The starting design is a 68-residue minibinder against an HPr domain-containing protein from Paenibacillus. All structures and binding effects described here are computed, not measured.

Target sequence: MKALKITMQTDGFPVLFAKQLSQAAAAYTSEIRIIWEERNIISDVKSILGLMALEVKKGTVLTLTFDGSDEEQAMELEKLFE

Starting binder sequence: GEVLRVSKEEAFALAREAAEKYGFDISEEELESGELLAEKNYPDYSVILALLQRSDGRYLIAVAVYPN

Here is the predicted structure of the unmutated complex.
């Protein structure tokens, strides 16, 4: 399992960003989770509805976790949060 | 303007029926919360429809178009 932190550049996940992120995540077989540790909420990054349910604000720090055979490659998804 | 008042179940059923009628594929669905995600893929672009319940109980409807 690998983990890294990202900072939200938007309030929540607009549907187009949620689609972009989930589609990119679907290229990997690893289990990919996004965790709002302050609120103890965990969502599947491959789920558009799961992402859009995160009612975060710009500047919120979230944790991405990657667990699987391609977990190291999947860490490239961090670039979508820049 | 007219305000339509429907139950959560009626709104979800109407959205689901409309998505199917217009040829959208439903790719995510949460029956208990009445949420769904539907897409229609055309050659040059796609349309995505999302219906989800916010934490305050209101429903959000999002529609977007993106290039393929």
């Amino acid at each position: 399992m690998k983990a890294l932190k990202i900072t939200m550049q938007t309030d929540g996940f607009p549907v187009l960003f949620a689609k972009q992120l989930s589609q990119a995540a679907a290229a990997y077989t690893s289990e990919i989770r996004i965790i709002w540790e302050e609120r103890n909420i965990i969502s599947d990054v491959k789920s558009i509805l799961g992402l859009m349910a995160l009612e975060v604000k710009k500047g919120t720090v979230l944790t991405l976790t990657f667990d699987g055979s391609d977990e190291e490659q999947a860490m490239e998804l961090e670039k979508l949060f820049e | 303007g007219e305000v339509l008042r429907v139950s959560k179940e009626e709104a979800f059923a109407l959205a689901r029926e409309a998505a199917e009628k217009y040829g959208f594929d439903i790719s995510e669905e949460e029956l208990e919360s009445g949420e769904l995600l539907a897409e229609k893929n055309y050659p040059d672009y796609s349309v995505i429809l999302a219906l989800l319940q916010r934490s305050d109980g209101r429903y959000l409807i999002a529609v977007a178009v993106y290039p393929n």

The binder lays a β-sheet across the target's helices. On one side, binder Ile48, Ala62, Ala64 and Tyr66 cover target Val15, Leu16 and Lys19, and binder Glu39 forms a salt bridge with that lysine. On the other, binder Leu37, Ala50 and Leu52 meet a hydrophobic patch of target Ile48, Leu49 and Met52. Binder Glu28 hydrogen-bonds to target Ser47 and the adjoining backbone, while binder Arg54 and Ser55 engage target Glu55.

## Variant 1: E35Y

The predicted effect of E35Y on binding, judged against the starting design, is neutral. Glu35, on the binder's second strand, only grazes target Leu49, whereas the tyrosine packs against it. Binder Leu52 also gains contact with target Ala53, but binder Glu28 loses its hydrogen bonds to target Ser47 and the Ile48 backbone. These changes may cancel out, and the starting design remains the working design.

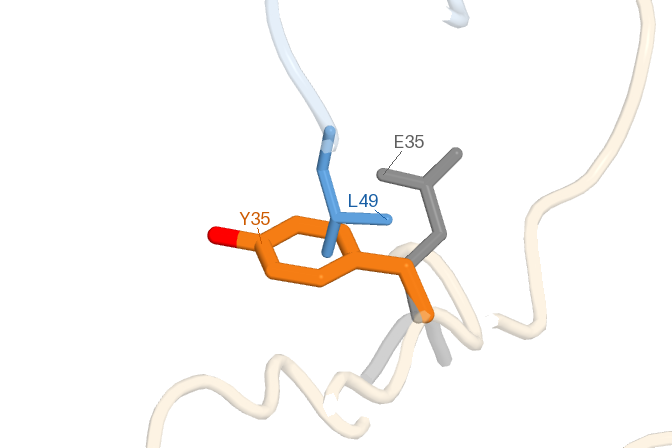
E35Y beside target Leu49, with the old side chain in gray, the new one in orange and the target in blue. The close-ups each come from a single predicted structure, whose polar contacts are dashed; only those that persist from model to model count as bonds in the text.

## Variant 2: A50M

The modelled affinity conferred by A50M trails that of the working design. Ala50, on the binder's third strand, rests against target Met52. Methionine keeps that contact and reaches target Val15, but binder Ile48 and Ala62 both lose contact with that valine. The longer side chain appears to displace its neighbours, and alanine is retained.

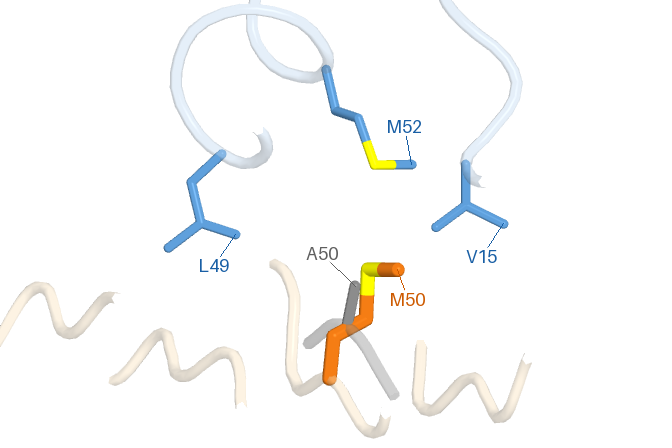
A50M with target Val15, Leu49 and Met52.

## Variant 3: L36F

L36F is expected to leave the binder holding the target much less tightly. Binder Leu36, on the second strand, makes only marginal contact with target Leu49, and the phenylalanine variant cannot be placed reliably on the target. The ring may be too bulky for the site, although no contacts confirm this. The substitution is dropped.

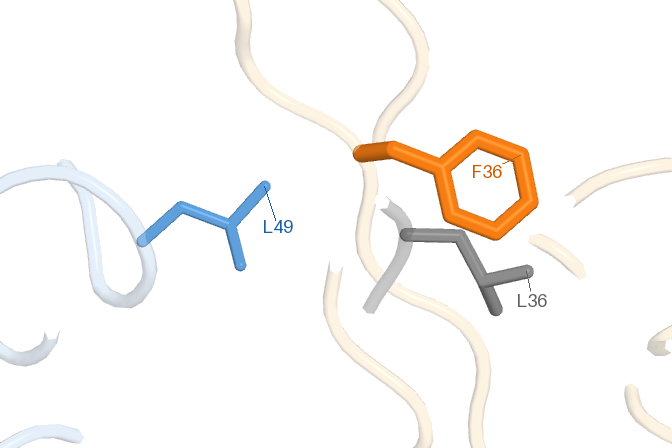
L36F with target Leu49.

## Variant 4: S55P

The computed effect of S55P is a large reduction in binding relative to the working design. Ser55, in a binder loop, hydrogen-bonds to target Glu55 through both backbone and side chain. Proline has neither an amide hydrogen nor a hydroxyl, which could explain why no dependable binding arrangement emerges. Serine stays.

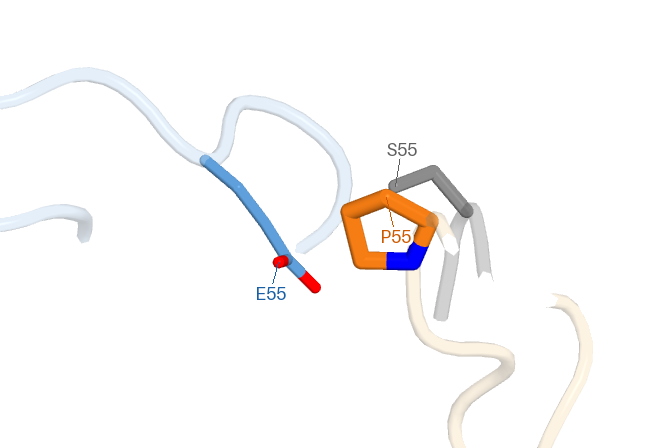
S55P with target Glu55.

## Variant 5: R54K and S55P

The predicted affinity with R54K and S55P falls below that of the working design. Binder Arg54, on the third strand, lies against target Glu55 and forms a salt bridge with it, alongside the hydrogen bonds from binder Ser55. Lysine preserves the charge and seems to soften the penalty of proline alone, but the complex is too uncertain to show how. The pair is not adopted.

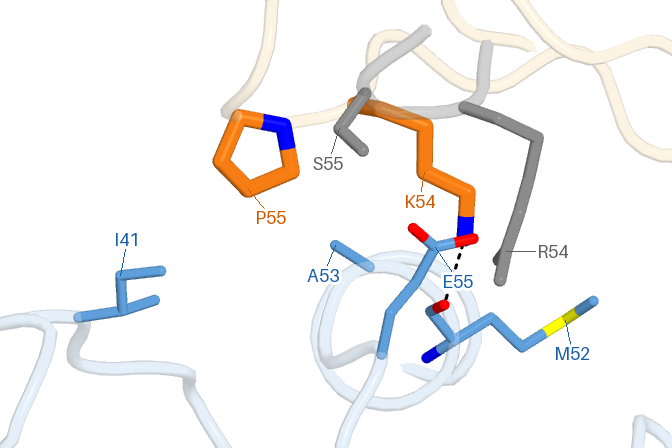
R54K and S55P with target Ile41, Met52, Ala53 and Glu55.

## Variant 6: L36I and A64I

Together, L36I and A64I are predicted to loosen binding. Binder Ile36 brushes target Leu49 much as leucine does. On the fourth strand, replacing binder Ala64 exchanges a contact with target Leu16 for one with Val15. Binder Leu37, Ala50 and Ala62 also lose their packing against target Leu49, Met52 and Val15, respectively. Added bulk at position 64 may lift the sheet, though neither substitution is tested alone. Both are discarded.

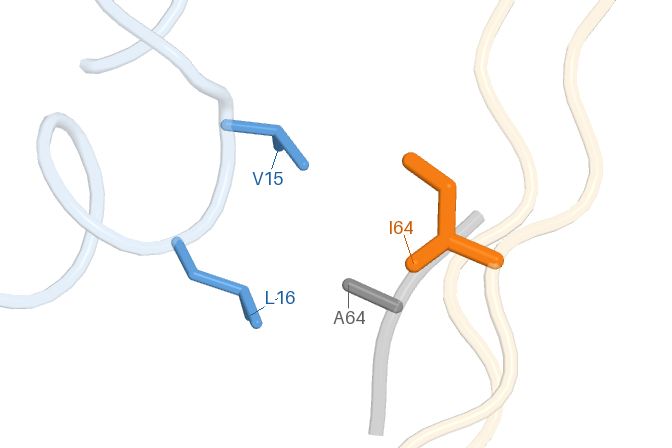
A64I with target Val15 and Leu16.

## Variant 7: A19S and E35R

The modelled effect of A19S and E35R, judged against the working design, is an improvement. Binder position 19, in the first helix, has no persistent target contact with either side chain. Binder Arg35 packs against target Leu49, which the glutamate only skims, while binder Glu28 releases target Ser47 and the Ile48 backbone.

Tyrosine at position 35 makes a similar trade without benefit, so packing alone is an unlikely explanation. The charge reversal may help an acidic binder approach a target that is also acidic overall, or the serine may act indirectly. Both substitutions enter the working design.

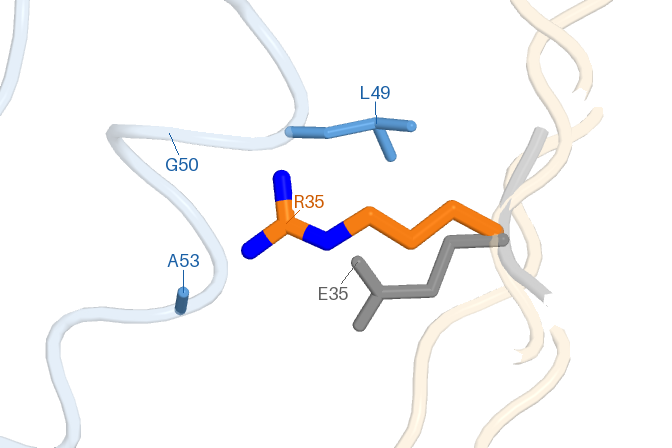
E35R with target Leu49, Gly50 and Ala53.

## Variant 8: E39D and L52V

The computed affinity conferred by E39D and L52V lies far below that of the working design. Binder Glu39, on the second strand, pairs with target Lys19, and binder Leu52, on the third, contacts target Met52. Each substitution keeps the chemistry but shortens the side chain, possibly putting its partner out of reach. No trustworthy complex results, and neither is kept.

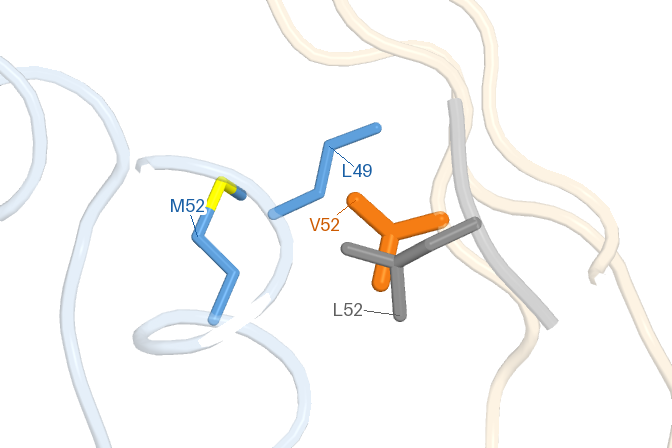
L52V, overlaid on the earlier design's pose, with target Leu49 and Met52.

## Variant 9: E39A and Y66H

E39A and Y66H are expected to leave the binder much more weakly bound. Alanine removes the salt bridge to target Lys19. Histidine puts a smaller, more polar ring on the fourth strand, where binder Tyr66 covers target Leu16 and Lys19. Altering two partners of one lysine may be why the variant has no well-defined placement. The working design is unchanged.

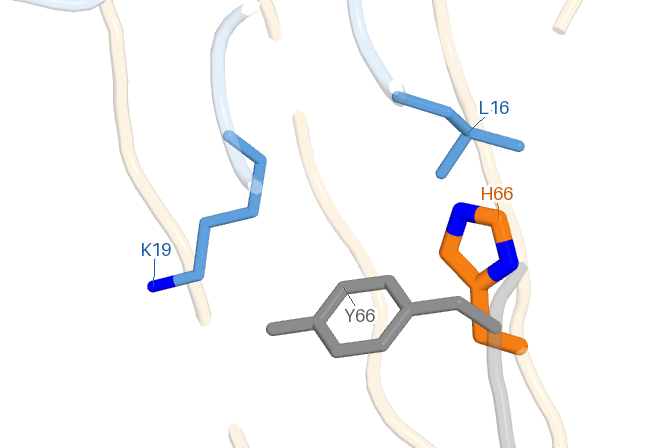
Y66H, overlaid on the earlier design's pose, with target Leu16 and Lys19.

## Variant 10: E28Y and L52Y

The predicted effect of E28Y and L52Y is a large reduction in binding. In the working design, Glu28 on the second helix touches target Leu49, and binder Leu52 meets target Met52. Two aromatic rings could overcrowd this patch, but the new contacts cannot be assigned with confidence. Both substitutions are set aside.

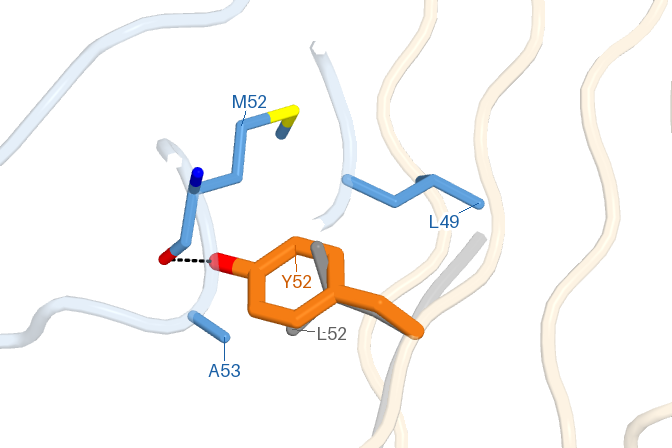
L52Y with target Leu49, Met52 and Ala53.

## Variant 11: Q53K

The modelled affinity conferred by Q53K exceeds that of the working design. Neither glutamine nor lysine at this third-strand position contacts the target consistently. Elsewhere, binder Glu28 loses its packing against target Leu49, as does binder Ile48 against target Lys19. The contacts do not explain the gain, although a longer-range effect of the positive charge is possible. Q53K is carried forward.

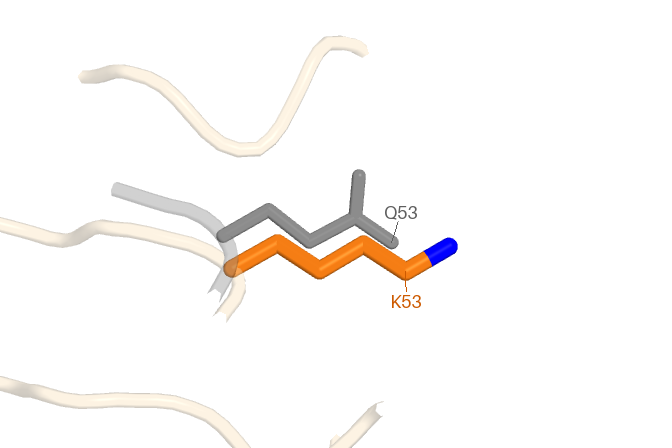
Q53K, with no target residue near enough to be drawn.

## Variant 12: R35W and I48W

R35W and I48W are predicted to leave the binder gripping the target far less tightly. Binder Arg35 lies against target Leu49, and binder Ile48, on the third strand, against target Val15. With tryptophan at both positions, no reliable docking is found. The large rings may obstruct the sheet's approach, and the lost charge may also matter. Neither is retained.

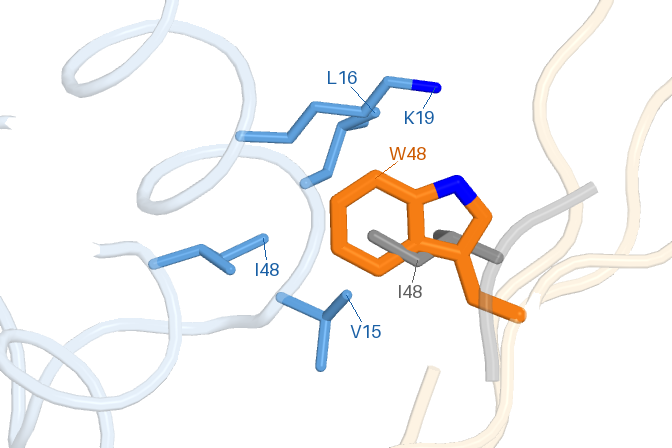
Binder I48W with target Val15, Leu16, Lys19 and Ile48.

## Variant 13: L36V and R54K

The computed effect of L36V and R54K, judged against the working design, is an improvement. Binder Val36 remains at the fringe of target Leu49. Binder Lys54 gives up arginine's packing against target Glu55, but forms a salt bridge with it and a hydrogen bond to the backbone of target Ala53. Binder Val3 and Leu60 gain contacts with target Met52 and Glu55, respectively, while binder Leu37 loses target Leu49.

The lysine amine plausibly suits this helix end, where a backbone carbonyl and a carboxylate lie close together, although the valine may also contribute. Both substitutions join the working design.

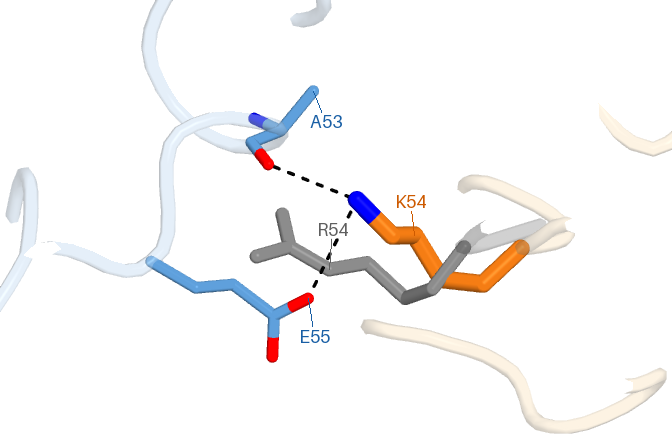
R54K with target Ala53 and Glu55, the old binder overlaid on the new pose.

## Variant 14: G1V and I48W

The expected affinity with G1V and I48W falls far short of the working design's. Gly1, at the binder's N-terminus, only grazes target Val15, against which binder Ile48 packs. The variant's position on the target is unresolved. Its resemblance to the earlier I48W result points to excess bulk near target Val15, although neither case isolates the tryptophan. The pair is dropped.

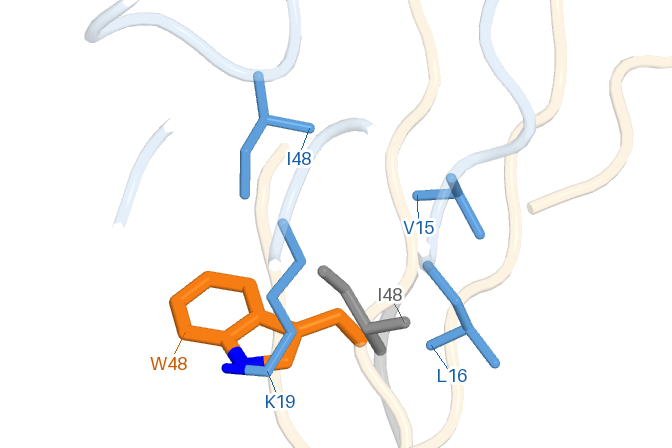
Binder I48W, overlaid on the earlier design's pose, with target Val15, Leu16, Lys19 and Ile48.

## Variant 15: R5E and V36L

R5E and V36L are predicted to weaken binding greatly. In the working design, Arg5 on the first strand forms a salt bridge with target Glu55, and binder Val36 lightly touches target Leu49. The variant yields no credible bound arrangement. Repulsion between the new glutamate and target Glu55 is the likelier cause, since earlier working designs accommodate Leu36, but the effects are not separated. Neither substitution is kept.

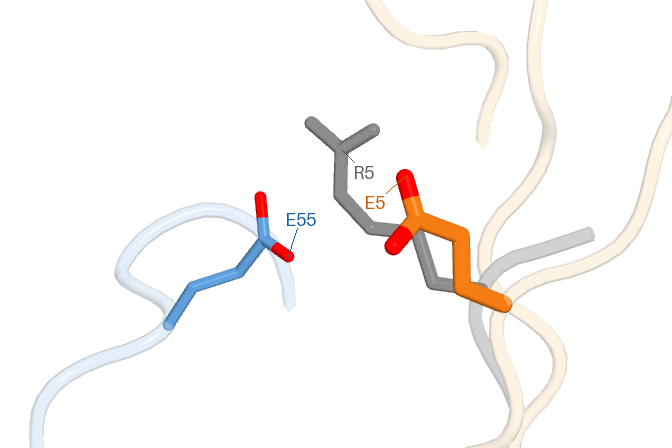
R5E, overlaid on the earlier design's pose, with target Glu55.

## Variant 16: K54Y

The modelled effect of K54Y is a large reduction in binding. The tyrosine packs against target Ala53 and Glu55 and hydrogen-bonds to the backbone of target Met52. It forfeits lysine's salt bridge to Glu55 and its bond to the Ala53 backbone, while binder Val3 and Leu60 lose their respective contacts with target Met52 and Glu55. The new packing apparently cannot replace the charge pairing, so lysine stays.

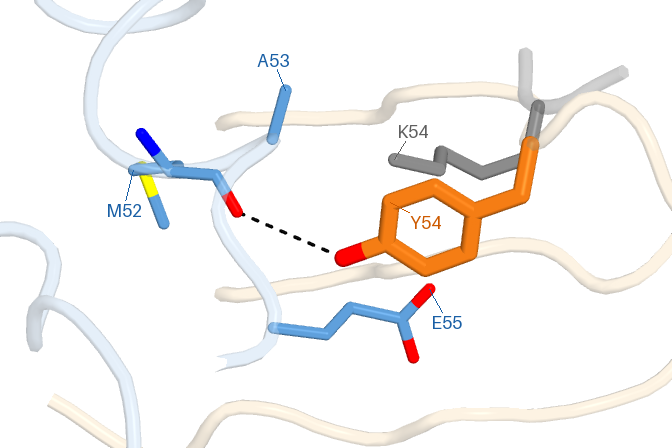
K54Y with target Met52, Ala53 and Glu55.

## The resulting design

The best design carries A19S, E35R, L36V, Q53K and R54K. It is predicted to bind far better than the starting design, and its interface is modelled with confidence.

Final binder sequence: GEVLRVSKEEAFALAREASEKYGFDISEEELESGRVLAEKNYPDYSVILALLKKSDGRYLIAVAVYPN

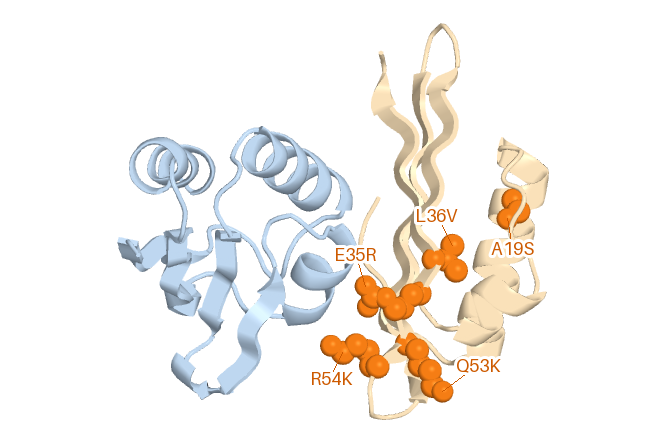
The final complex, with the target in pale blue, the binder in pale orange and side chains that differ from the start as orange spheres.

## What the target wants from a binder

The predictions favor a sheet of small and medium hydrophobic side chains against the target's helices. Binder Ile48 and Ala62 cover target Val15, and binder Ala64 and Tyr66 cover target Leu16. Binder Val3, Ala50 and Leu60 surround target Met52, while binder Leu37 and Leu52 meet target Ile48 and Ala53, respectively.

Around this core, they favor complementary charges: binder Arg5 and Lys54 at target Glu55, and binder Glu39 at target Lys19. Binder Arg35 lies over target Leu49, and binder Lys53 helps without steady contact, suggesting that a less acidic binder is preferred.

The predictions disfavor methionine at binder position 50, phenylalanine at 36, tyrosine at 54 and proline at 55. With less certainty, because the evidence comes from paired substitutions, they also argue against enlarging binder positions 48 and 64, resizing Leu52, shortening Glu39 or reversing the charge of Arg5. Overall, they favor keeping the hydrophobic face compact and its flanking salt bridges intact.